# Edits to a nanobody against a DUF7700 domain-containing protein

The target is a DUF7700 domain-containing protein, with this sequence: MATKLPGETYRGAGLHMPLSPDGQVAAYVWPLRILNVQGQGCGGPTIGVEVGNEEVLRFDCHDALGHWHGGGYDRLERPRDSHREFPEGVQRVADQVDWALQQIEQKSRELLEEAEHGEAAQVLEPAMVHSAVEAIRSHLEQEGDLRSKAIAEHLIAP

The binder is a 119-residue nanobody, which starts as: DVQLVESGGGLVQAGGSLRLSCAASGFTFSDYYEYWGRQAPGKGREWVSGIIWGIGWGAYASSVKGRFTISRDNAKNTLYLQMNNLKPEDTALYYCAKYDVYTPGGVYWGQGTQVTVSS

Computed backbone of the complex, before any changes:
Amino acid sequence: MATKLPGETYRGAGLHMPLSPDGQVAAYVWPLRILNVQGQGCGGPTIGVEVGNEEVLRFDCHDALGHWHGGGYDRLERPRDSHREFPEGVQRVADQVDWALQQIEQKSRELLEEAEHGEAAQVLEPAMVHSAVEAIRSHLEQEGDLRSKAIAEHLIAP
Amino acid sequence: DVQLVESGGGLVQAGGSLRLSCAASGFTFSDYYEYWGRQAPGKGREWVSGIIWGIGWGAYASSVKGRFTISRDNAKNTLYLQMNNLKPEDTALYYCAKYDVYTPGGVYWGQGTQVTVSS
Repeated sequence: MATKLPGETYRGAGLHMPLSPDGQVAAYVWPLRILNVQGQGCGGPTIGVEVGNEEVLRFDCHDALGHWHGGGYDRLERPRDSHREFPEGVQRVADQVDWALQQIEQKSRELLEEAEHGEAAQVLEPAMVHSAVEAIRSHLEQEGDLRSKAIAEHLIAP
Repeated sequence: DVQLVESGGGLVQAGGSLRLSCAASGFTFSDYYEYWGRQAPGKGREWVSGIIWGIGWGAYASSVKGRFTISRDNAKNTLYLQMNNLKPEDTALYYCAKYDVYTPGGVYWGQGTQVTVSS
């Protein structure tokens, strides 16, 4: 499970959804995760996939500072290879969220295999993955635009 | 103590119907992902159907779609699985699960109810 870290602010309720029948592979969302980068507040929705207690995918849907992590970055100690840009044209938070959820729904097996979690990839249940993606999307819609409120409060640089 | 108790299993002839129930107690809120799974002898667990409590979506494994219907009675805190046109390959131990969508690692399981479909 994704762990809250010291020095970070979390707003909105976190949501976790199983992707496998035994619940060992799960997707999560923090509707707003705020952190400090070189004295500047930044953040946005943060979506990821966990196997047991290990985070194996994370999508930091943080607008201009948005990026994502795959390839087993936390386990394989490949920091350069784990930091990935969103595709050209995926620039706004809403676009980044949509893209992240599309990757989880369409590419979770492939991404978990790339991260050397082949056993987890084998137990994914496509209908559960679809349900999790739709639940996360609905949850974010219900939570509203927390990032814009944080910008107005000067917690996140525009 | 949180508890899930399945009931409604039994022996039925092919083509018949059963309704499984999963009564929940000890839970203090309603935001869970609830699902039915099954396990046949010598096979791994198979997800059968799930519903996101509070959002109202239901989904089904392809092997049961059109024959099984998941539903919930909020007043009784009970999850149901209506199983129609049962086949011998539906023979399994059926269990319910609740996954707490707000608490990491929060999955709860029932002990299961046996369904046996004779040819």

The site combines a target strand (L15 to P18), its flanking loops (including G14, P21 and D22) and a helical face running from A127 to Q142. Numbering is sequential along each chain and follows no antibody scheme. All complexes here are computed models, and all outcomes are predictions rather than measurements.

## Y35P, Y99T and Y102T

Carrying Y35P, Y99T and Y102T, the binder is predicted to attach far less firmly. In the starting design, Y35 in CDR1 hydrogen-bonds to the target's P21 backbone and rests on M128, while Y99 in CDR3 covers target H16 to P18 and G23. Binder Y102 is peripheral. The mutant cannot be placed reliably, plausibly because two well-seated rings disappear together.

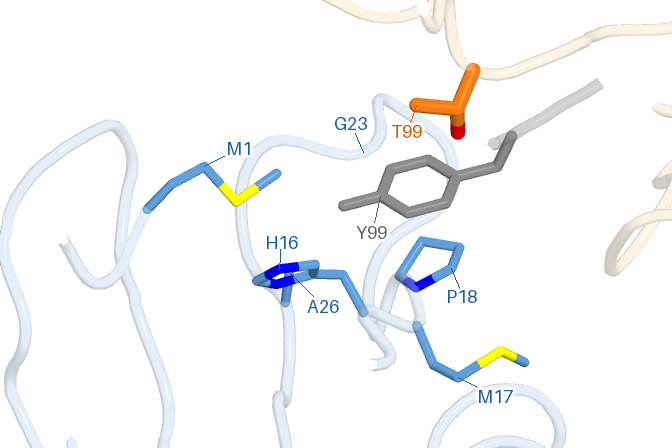
Y99T laid onto the earlier pose, with the old side chain gray, the new one orange and target residues, including H16, M17 and P18, blue. Each close-up shows one of several predicted models, with close polar atoms joined by dashes; the text counts only contacts that most of the models share.

## I55L and Y102R

The predicted consequence of I55L and Y102R is greatly weakened binding. I55 in CDR2 only grazes target A135 and S138, as Y102 does target A13 and G14. Such light contacts do not explain why the mutant lacks a dependable pose.

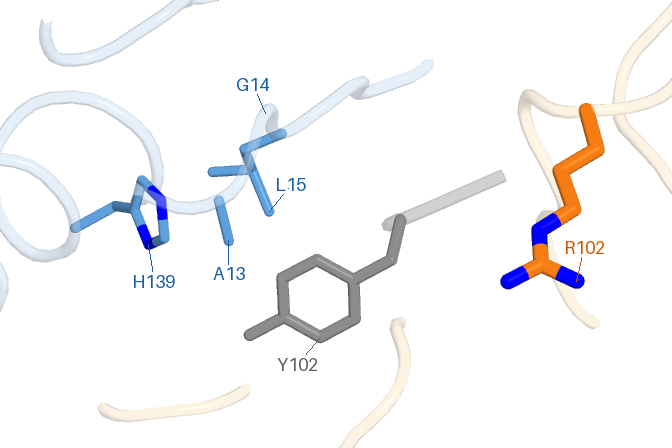
Y102R laid onto the earlier pose, beside target A13, G14 and L15.

## Y99N and G105Q

For the Y99N and G105Q mutant, computed affinity falls steeply relative to the running best, still the starting design. No clear binding mode emerges. Asparagine probably cannot cover the target strand as tyrosine does, though replacing G105, which has no stable contact, may also restrict CDR3.

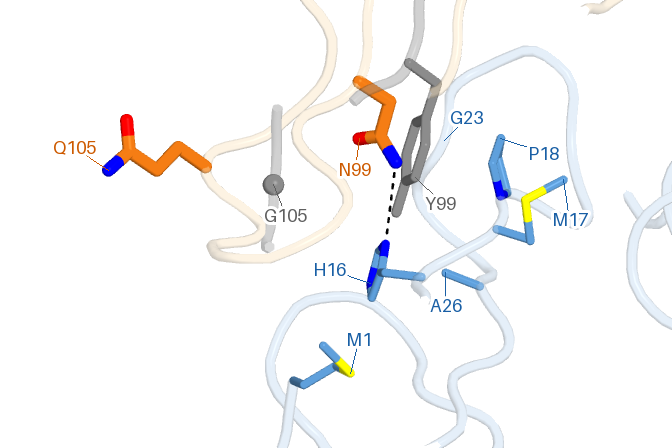
Y99N and G105Q, with target H16, M17, P18 and G23.

## D100Y and Y102R

With D100Y and Y102R, the binder's predicted affinity rises. R102 hydrogen-bonds to the target's G14 backbone, which the tyrosine merely brushes, and arginine is a good donor for exposed carbonyls. Position 100 has no lasting target contact before or after. Since Y102R fares poorly alongside I55L, either that edit is harmful or D100Y helps indirectly, or both. This mutant becomes the running best.

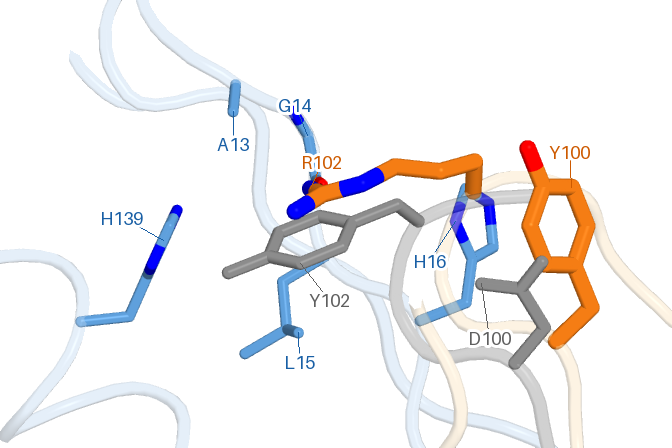
D100Y and Y102R, with target A13 to H16.

## Y33M, I52V and T103H

Carrying Y33M, I52V and T103H, the binder is expected to hold the target far less firmly. In the running best, Y33 lies against target M17 and P18, I52 meets target A135, and T103 skims target H16. The mutant's placement is uncertain, but losing a flat ring and shortening a hydrophobic neighbor could loosen the center of the interface.

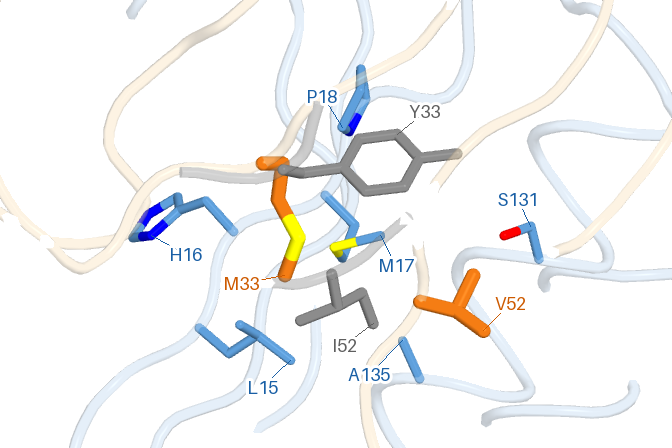
Y33M and I52V laid onto the earlier pose, with target M17, P18 and A135.

## G58R and P104S

The modelled consequence of G58R and P104S is strengthened binding. Serine trades proline's contact with target H16 for a hydrogen bond to target N53, while position 58 still has no steady partner. Elsewhere, binder W47 and W57 gain contact with target S131, and W57 with E134 too. Binder Y35 loses its bond to target P21, and contacts with target E125 and G23 lapse. The binder may be settling toward the helix, though neither edit can be credited alone. Both carry forward.

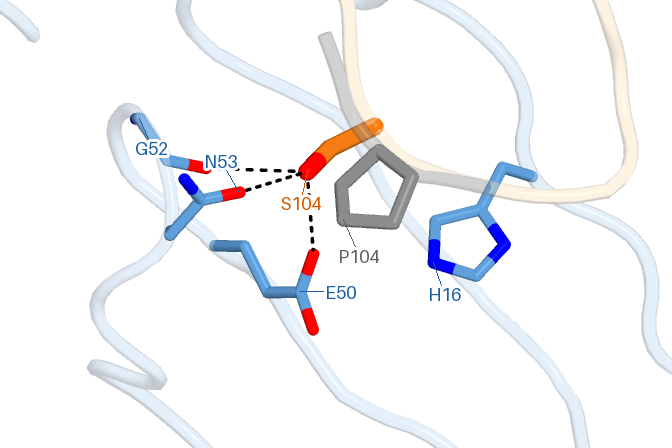
P104S, with target H16 and N53.

## I52V, G54N and V101L

For the I52V, G54N and V101L mutant, predicted affinity drops far below that of the running best. V52 still meets target M17. L101 keeps its contact with target L15 and adds a hydrogen bond to H16, while binder N54 and I55 reach target Q142. These largely preserved contacts do not account for the drop.

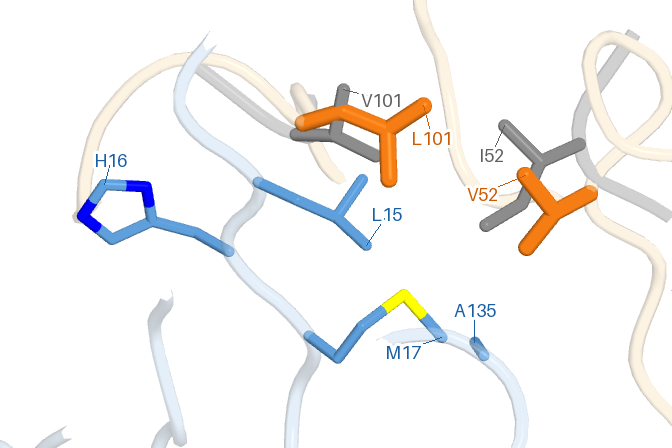
V101L and I52V, with target L15, H16 and M17.

## Y99T and T103I

With Y99T and T103I, computed affinity falls sharply. Where Y99 spans target H16, M17 and P18, threonine reaches only P18, and position 103 remains marginal. Binder W57 also leaves target E134. New hydrogen bonds to the target backbone at P21 and M1 apparently cannot repay the lost packing.

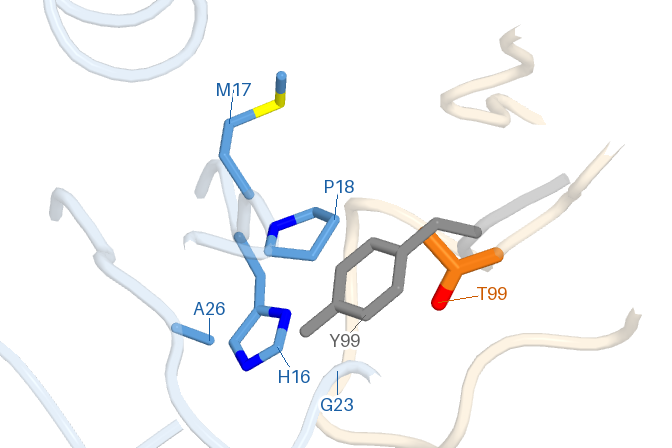
Y99T, with target H16, M17 and P18.

## I52L, Y99R and V107I

Carrying I52L, Y99R and V107I, the binder is predicted to attach much less firmly. R99 hydrogen-bonds to the target's H16 backbone and keeps P18, but gives up M17. Position 52 moves from target M17 to L15, and position 107 from target D22 to G23. Uncovering the hydrophobic M17 is a plausible cost.

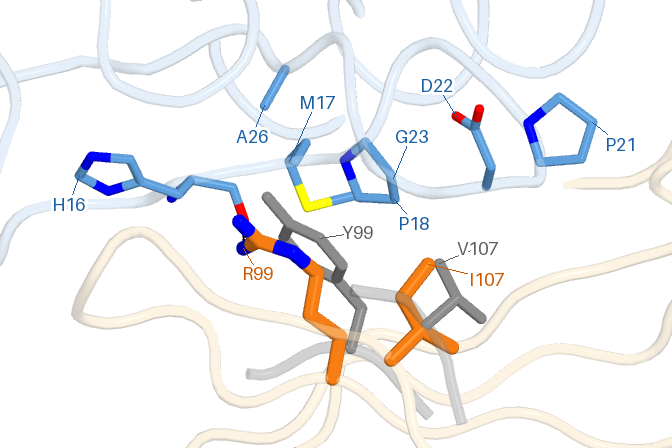
Y99R and V107I, with target H16 to P18, D22 and G23.

## W57Y and Y99L

The expected consequence of W57Y and Y99L is much weaker binding. Binder W57 bridges the target's strand and helix, touching M17, S131, E134 and A135. The mutant yields no trustworthy pose, perhaps because tyrosine is too small for that bridge and leucine covers less of the strand than Y99.

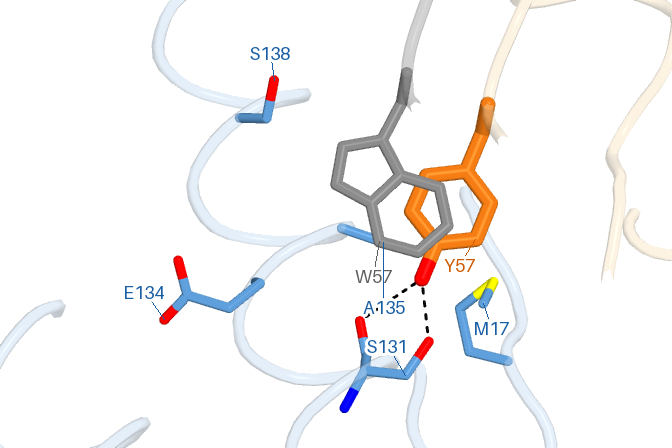
W57Y, with target M17, S131, E134 and A135.

## Y33P and G105A

For the Y33P and G105A mutant, modelled affinity falls far short of the running best. Its position on the target is unresolved. Proline removes the ring lying on target M17 and P18 and may distort CDR1, while alanine could crowd the spot where G105 skirts target D22 to Q24.

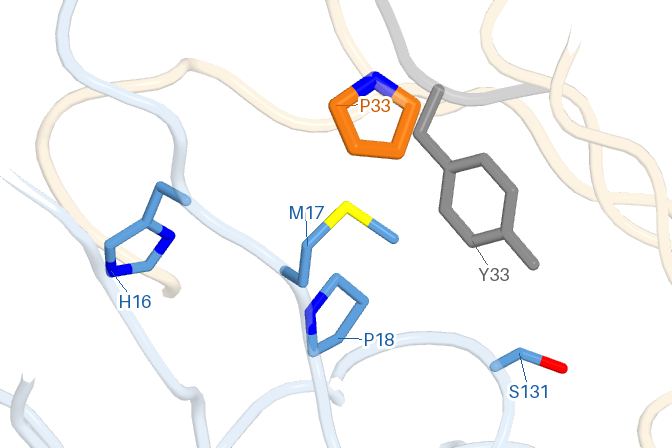
Y33P, with target M17 and P18.

## Y35L, I52W and I55E

With Y35L, I52W and I55E, predicted affinity declines steeply. The original residues rest on target M128, M17 and H139 respectively, and the mutant finds no convincing fit. Tryptophan may overfill the space beside M17, and glutamate puts a charge where a nonpolar side chain sits, but the effects cannot be separated.

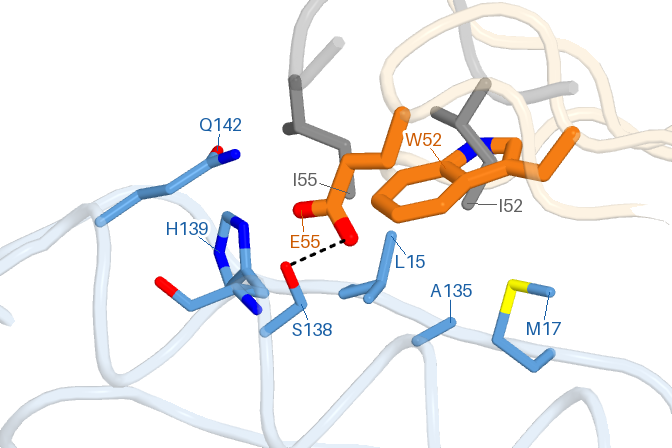
I52W and I55E, with target M17, A135 and H139.

## V101I, S104G and G106L

Carrying V101I, S104G and G106L, the binder is predicted to attach more firmly. I101 stays on target L15, keeps its backbone pairing with H16 and adds another hydrogen bond there. G104 gives up the bond to target N53, and L106 only brushes target D22. Leucine at 101 makes the same contacts in a much poorer mutant, so these alone do not explain the gain; loop shape may contribute. All three edits enter the running best.

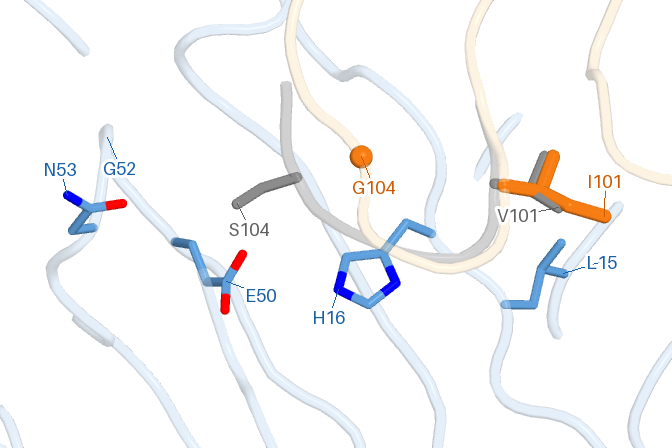
V101I and S104G, with target L15, H16 and N53.

## Y33Q, G105P and V107T

The computed consequence of Y33Q, G105P and V107T is severely weakened binding. No reliable complex results. Glutamine is probably a poor substitute for a ring against target M17 and P18. Proline may also strain CDR3, and threonine alters the side chain resting on target D22.

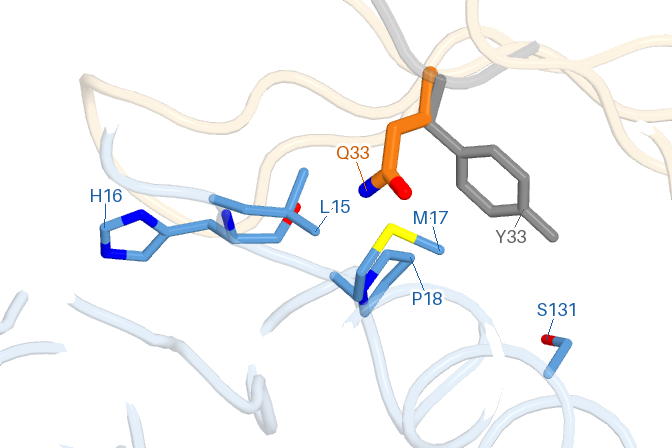
Y33Q laid onto the earlier pose, with target M17 and P18.

## Y99A and T103R

For the Y99A and T103R mutant, predicted affinity relative to the running best falls sharply. Alanine leaves target H16 to P18 and scarcely reaches D22. Arginine exchanges threonine's packing against target M1 for a glancing contact with N53. Either loss could matter.

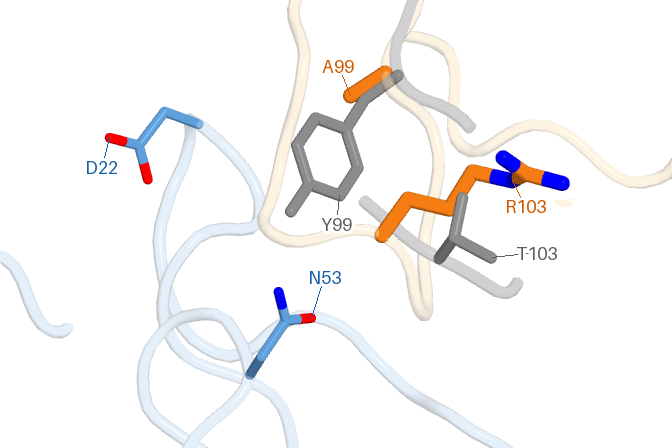
Y99A and T103R, with the old binder laid onto the new pose, beside target D22 and N53.

## What the target wants from a binder

The best design overall carries G58R, D100Y, V101I, Y102R, P104G and G106L relative to the start, and is predicted to bind far better, with a confidently modelled interface. Its sequence is: DVQLVESGGGLVQAGGSLRLSCAASGFTFSDYYEYWGRQAPGKGREWVSGIIWGIGWRAYASSVKGRFTISRDNAKNTLYLQMNNLKPEDTALYYCAKYYIRTGGLVYWGQGTQVTVSS

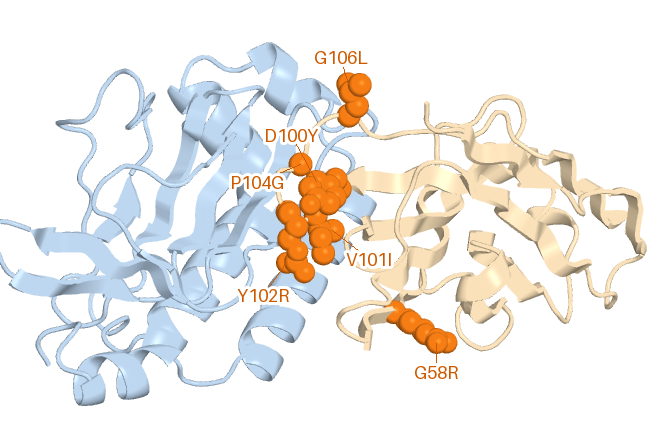
The whole final complex, with the target pale blue, the binder pale orange and side chains that differ from the start as orange spheres.

The predictions favor aromatic and hydrophobic cover around target M17 and P18: tyrosines at binder positions 33 and 99, isoleucine at 52, and a tryptophan at 57 that extends to the helix. Binder Y35, W47 and I55 meet the helix too, while V107 and W109 rest on target D22 and P21.

Along the target's G14 to H16, the models favor a branched hydrophobic residue at binder position 101, with its backbone paired to H16, and a hydrogen-bond donor such as arginine at 102. Every predicted gain includes edits between binder positions 100 and 106 and leaves the central aromatics intact.

The predictions argue against replacing Y33, Y35, W57 or Y99, reshaping I52 or I55, adding a side chain at G105, or trading broad packing for an isolated hydrogen bond. Because every mutant combines edits, these preferences are inferences, best supported at Y99, Y33 and I52.